# Fitting a nanobody to the strands and helix of an acylphosphatase

How can a binder cover a hydrophobic patch while satisfying the polar groups around it? This site on acylphosphatase from Niastella yeongjuensis poses that problem, mixing aliphatic side chains with acidic residues and exposed backbone. Every structure and binding effect described here is predicted by computation, not measured.

Target sequence: MEQTISITVIGLVQGVYYRQSTKEKALELGISGIVKNLPNGNVHILATGTAHQLDELVHWCKQGPPHAKVNSVNVEPMEKQVFMSFVIQRS

Starting nanobody: DVQLVESGGGLVQPGGSLRLSCAASESIGNFYFMAWYRQGPGEQRELVAVIYYSGRTEYADSVKGRFTISRDNAKNMVYLLMSNLRPEDTAVYYCNRNGRGPWGQGTQVTVSS

Numbering runs sequentially along each chain and follows no antibody scheme. Residues belong to the nanobody unless marked as the target's. Each candidate is made from, and compared with, the best design so far, called the baseline.

## Around target Met1, Gln3 and the helix

What do F31L, Y32S, E58D and R97T do together? Phe31 and Arg97 rest on target Met1, and Glu58 grazes target Val75 and Pro77. Tyr32 covers target Ile5, Ala51, Leu54 and Asp55 and, like Arg97, hydrogen-bonds through its backbone to target Gln3.

Predicted affinity falls sharply, and no reliable binding pose emerges. Serine probably leaves the hydrophobic patch uncovered, though any of the mutations could contribute.

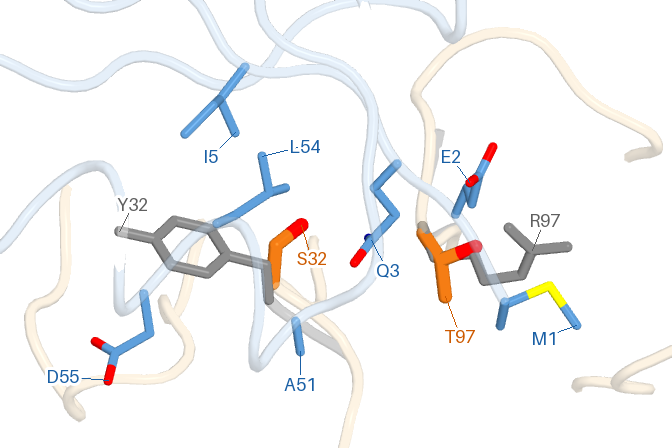
Y32S and R97T near target Met1, Gln3 and Ile5, with old side chains gray, new ones orange and target residues blue. Here and below, any dashes link polar atoms that lie close in one sampled model; some don't hold up in repeat predictions, and the text doesn't count them.

How do E26L, N30D, F31M and Y32W fare? Glu26 and Asn30 only brush target Met1, whereas Phe31 packs against it and Tyr32 lies on the helix.

The calculation strongly disfavors them and cannot place the nanobody with confidence. Tryptophan may be too bulky here, but its effect is not isolated.

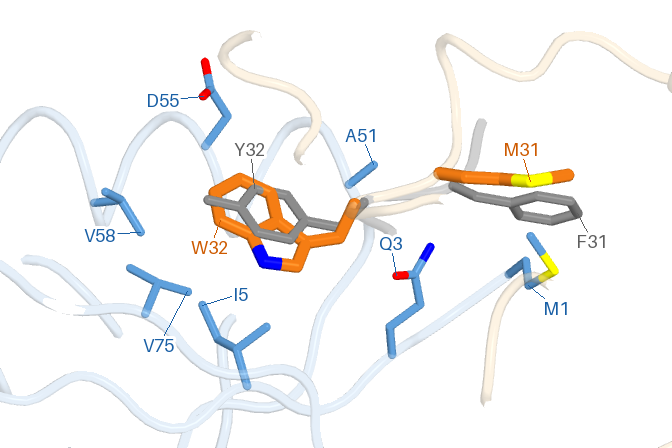
Y32W and F31M beside target Met1, Ile5, Ala51 and Asp55.

What about Y32H, R56F, E58W and R100Y? Besides Tyr32 on the helix, these replace Arg56 and Glu58, both skimming target Val75, and Arg100, which forms a salt bridge with target Glu79.

Predicted affinity is far lower, and the pose is uncertain. A smaller, more polar ring at 32 and the missing charge at 100 are both plausible causes.

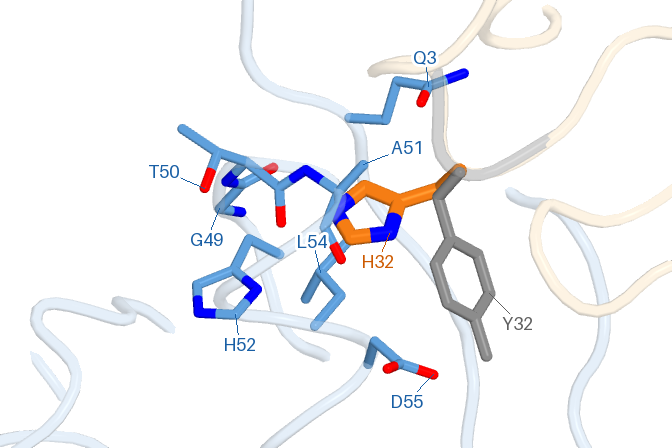
Y32H with target Gln3, Ala51, Leu54 and Asp55.

## The strand and loop from target Val75 to Lys80

What follows from N30I, Y52F, R97I and G99T? Asn30 grazes target Met1 and Arg97 packs against it, Tyr52 hydrogen-bonds to the backbone of target Val75, and Gly99 has no lasting contact.

Predicted affinity rises greatly, and this candidate becomes the baseline. Thr99 packs against target Pro77 and Met78 and hydrogen-bonds with target Glu79. Phe52 gives up the hydrogen bond but spans target Val75 and Pro77, Ile30 meets target Met1, and Ile97 keeps the backbone bond to target Gln3. Bonds to target Lys80 are lost. Threonine, offering both a methyl and a hydroxyl, seems suited to this mixed surface, but the credit belongs to the set.

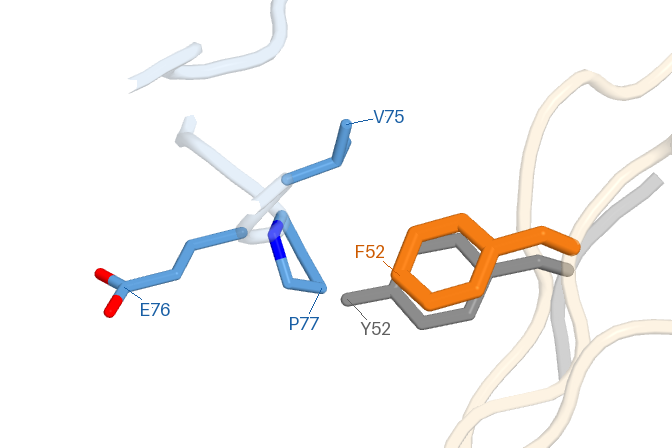
Y52F alongside target Val75, Glu76 and Pro77.

Does R100S matter, given that Arg100 now lies against target Glu79 and bonds to it through its own backbone?

It is predicted to be neutral, and the baseline stands. Ser100 hardly reaches target Glu79, suggesting that this contact contributes little.

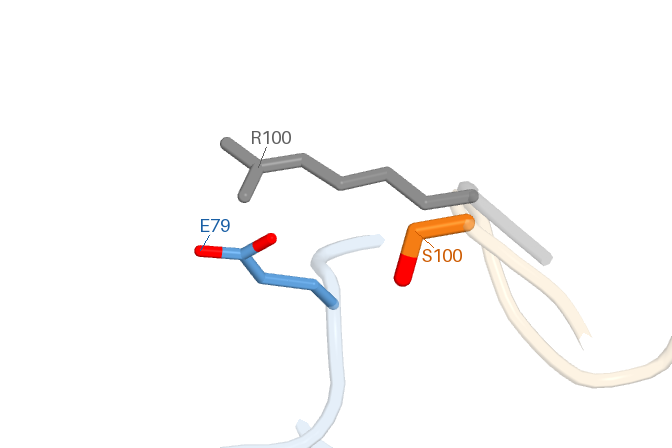
R100S next to target Glu79.

What happens with F31L, F52I, Y53K and E58F? Phe31 contacts target Met1, Phe52 covers target Val75 and Pro77, Tyr53 sits on target Ala51 and Asp55, and Glu58 skims target Val75.

The combination is expected to hurt. Leu31, Lys53 and Phe58 keep the same partners, and Arg56 gains a bond to the backbone of target Val73, but Ile52 loses steady contact. Its shorter reach may explain the decline.

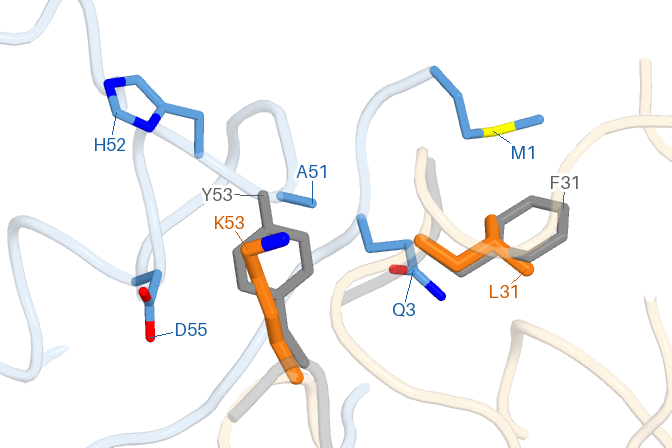
Y53K and F31L with target Met1, Ala51 and Asp55.

And Y32S, F33N, T99Y and R100K? Tyr32 and Phe33 share target Ile5, Phe33 also touches target Gln3 and Pro77, and Thr99 and Arg100 engage target Glu79.

This candidate is predicted to be highly deleterious and yields no trustworthy pose. Trading two adjacent rings for small polar groups probably strips away central packing.

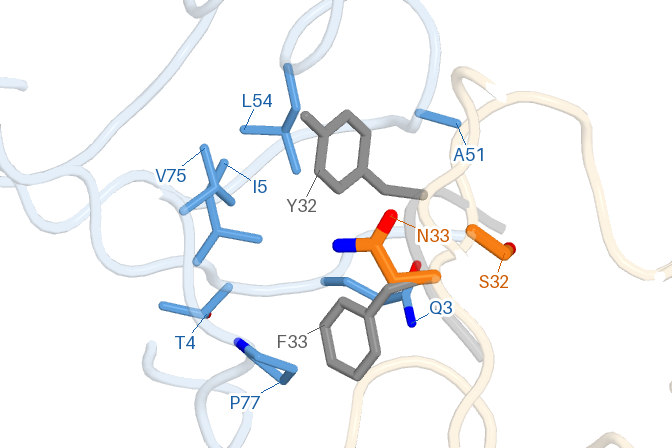
Y32S and F33N near target Gln3, Ile5, Leu54 and Pro77.

## CDR1 and the target's first strand

Can I28T make a difference when Ile28 has no persistent contact with the target?

Predicted affinity is higher, so Thr28 joins the baseline. It makes no steady contact either. Elsewhere, Arg56 and Asn98 gain bonds to the backbone of target Val75 and Lys80, respectively, while Ile30 and Arg100 lose packing. The contacts offer no clear explanation.

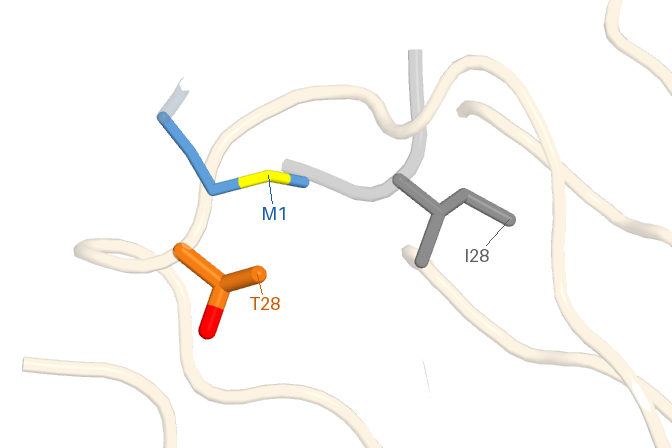
I28T shown with target Met1.

What does F33L do where Phe33 lies across target Gln3, Ile5 and Pro77?

Predicted affinity falls steeply. Leu33 retains the backbone bond to target Gln3 and the contact with target Pro77, but loses its other packing. Val50 and Phe52 also leave target Pro77. Despite a regained salt bridge from Arg100, hydrophobicity alone seems insufficient without the broad, flat ring.

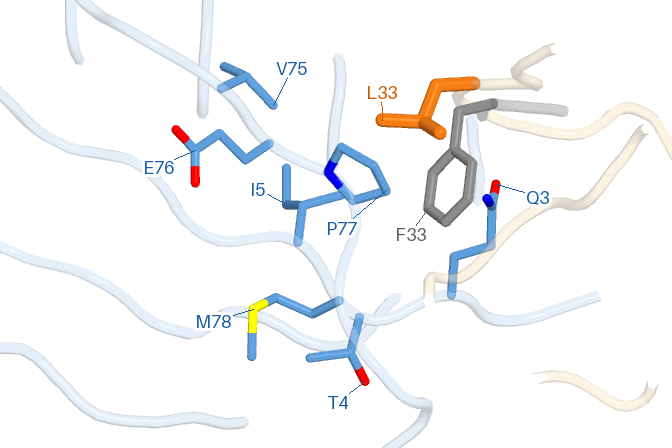
F33L amid target Gln3, Ile5 and Pro77.

How does a candidate with I30V, Y32W, Y53V and R56Y compare? Ile30 brushes target Met1 and Ala51, both tyrosines lie on the helix, and Arg56 bonds to the backbone of target Val75.

It is heavily disfavored by the calculation, with no dependable pose. Replacing Tyr32 is again a suspect, though again it is not the only change.

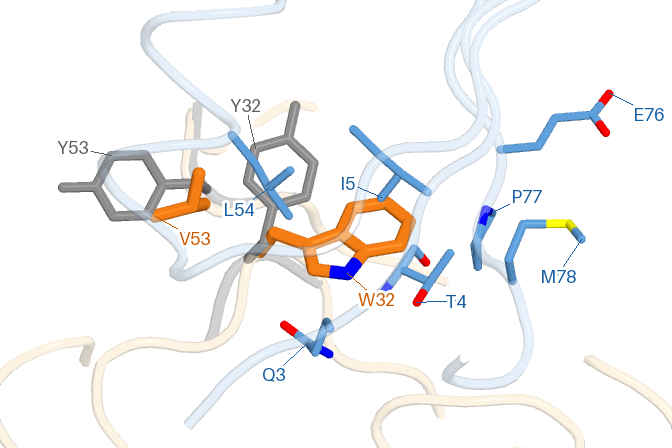
Y32W and Y53V with target Gln3, Ile5 and Leu54.

What is the effect of F33P, given that Phe33 both packs against target Gln3 and bonds to it through its backbone?

Predicted affinity is much lower, and the complex cannot be modelled confidently. Proline lacks an aromatic ring and a backbone NH, so it may disrupt packing and hydrogen bonding alike.

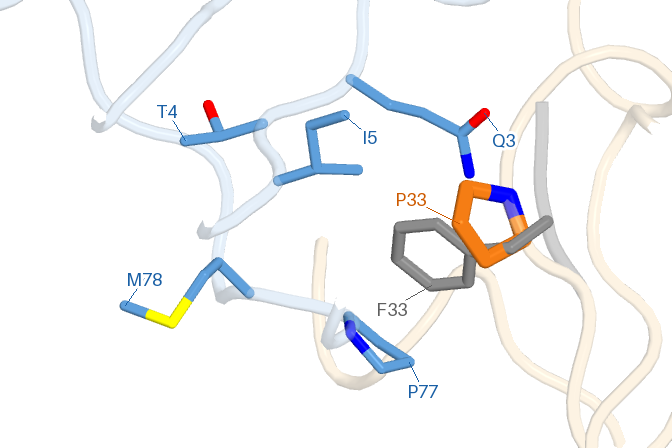
F33P beside target Gln3, Ile5 and Pro77.

Does I97L change anything where Ile97 now touches target Met1 and forms a backbone bond to target Gln3?

Predicted affinity is about the same, and Ile97 stays. Leu97 preserves both interactions, so either branching pattern appears to fit.

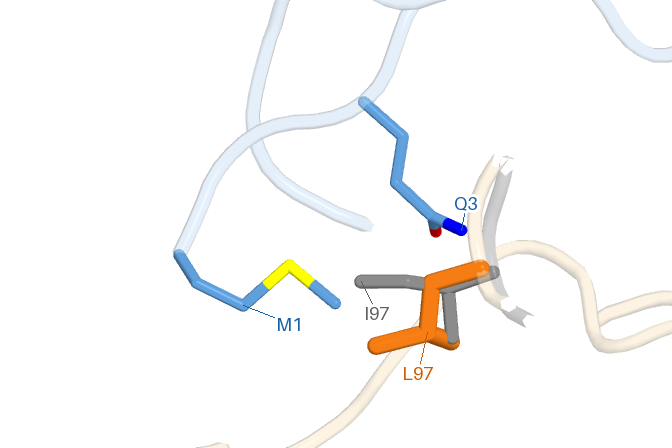
I97L near target Met1 and Gln3.

## CDR2 and the neighboring contacts

What comes of R56H, when Arg56 hydrogen-bonds to the backbone of target Val75?

The mutation is predicted to be beneficial and enters the baseline. His56 has no steady target contact. Arg100 regains its salt bridge with target Glu79, while the backbones of Thr99 and Arg100 lose their bonds to that residue and Val50 loosens from target Pro77. These mixed shifts leave the cause unclear.

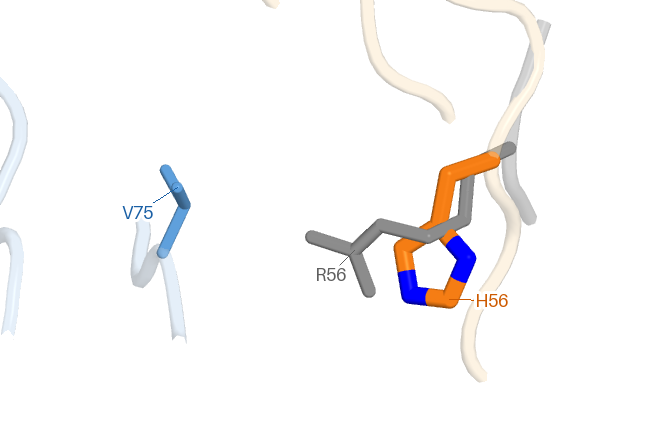
R56H next to target Val75.

How do F33M, V50F, I97T and N98L act together? Phe33 spans the target's strands, Val50 grazes target Pro77, Ile97 touches target Met1, and Asn98 bonds to the backbone of target Lys80.

They are expected to hurt badly, and no convincing pose remains. Loss of the ring at 33 could be enough, judging by the single mutations there.

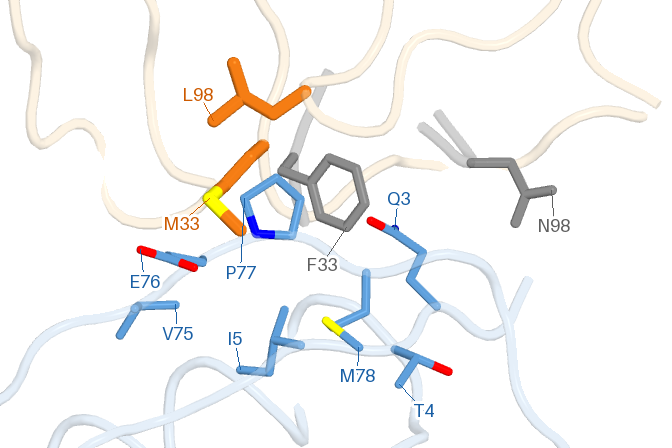
F33M and N98L with target Gln3, Ile5, Pro77 and Met78.

What does F31M do alone, replacing the ring that rests on target Met1?

Predicted affinity falls. Met31 nevertheless touches target Met1 and Gln3, and Val50 returns to target Pro77, so the contacts do not account for the loss. A flexible chain may cost more to hold in place than a ring.

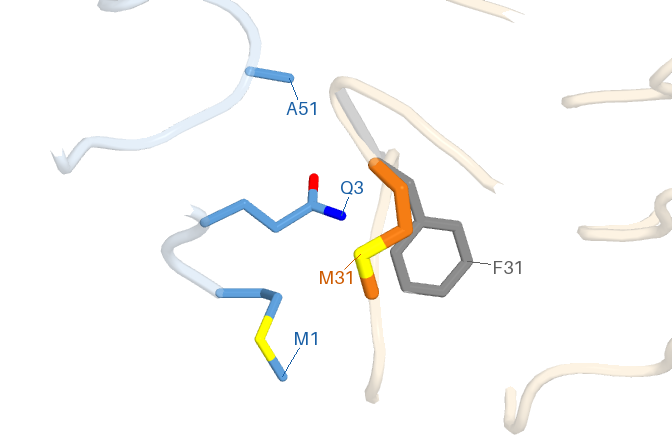
F31M near target Met1, Gln3 and Ala51.

How does Y53L fare where Tyr53 lies against target Ala51 and Asp55?

The calculation finds it neutral, and the baseline keeps Tyr53. Leu53 covers the same residues, and Ile30 gains contact with target Ala51. Nonpolar bulk appears sufficient here.

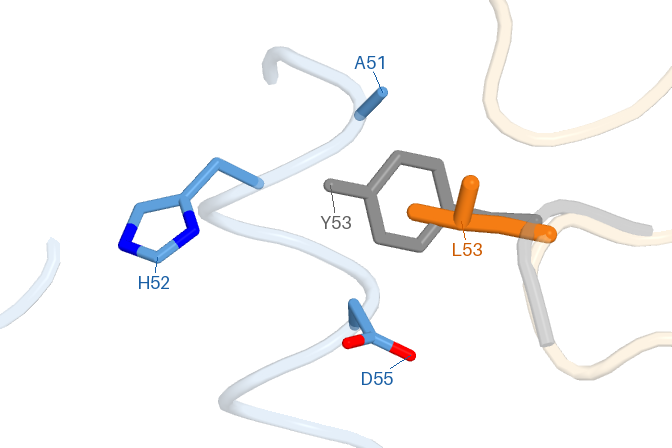
Y53L beside target Ala51, His52 and Asp55.

## The whole interface

The best design carries I28T, N30I, Y52F, R56H, R97I and G99T. Its predicted affinity is far higher than that of the starting nanobody, and its interface is modelled with confidence.

Final sequence: DVQLVESGGGLVQPGGSLRLSCAASESTGIFYFMAWYRQGPGEQRELVAVIFYSGHTEYADSVKGRFTISRDNAKNMVYLLMSNLRPEDTAVYYCNINTRGPWGQGTQVTVSS

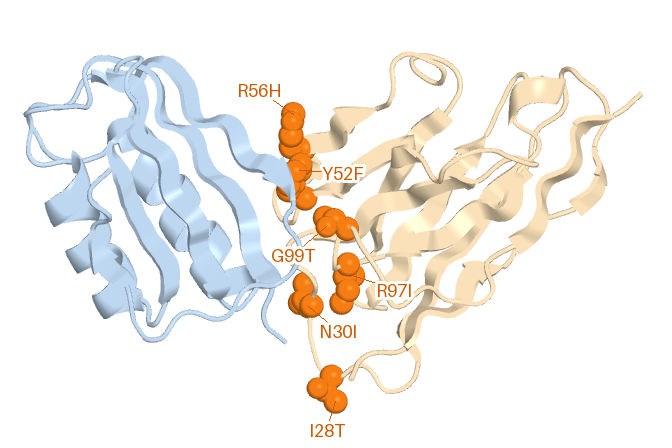
The final complex, with the target pale blue, the nanobody pale orange and side chains that differ from the start as orange spheres.

So what does this target want from a binder? The predictions favor an aromatic run in CDR1: Phe31 on target Met1, Tyr32 between target Ile5 and the helix, and Phe33 across target Ile5 and Pro77, with backbone bonds to target Gln3. Single mutations support both phenylalanines, whereas the case for Tyr32 rests on combinations.

Around this core, they favor a set comprising Phe52 over target Val75 and Pro77, an aliphatic residue at 97, and a small hydrogen-bonding threonine at 99 by target Glu79. Thr28 and His56 are preferred without steady contacts, while position 53 accepts leucine and position 100 tolerates serine. They argue against giving up the CDR1 rings, above all for leucine or proline at 33.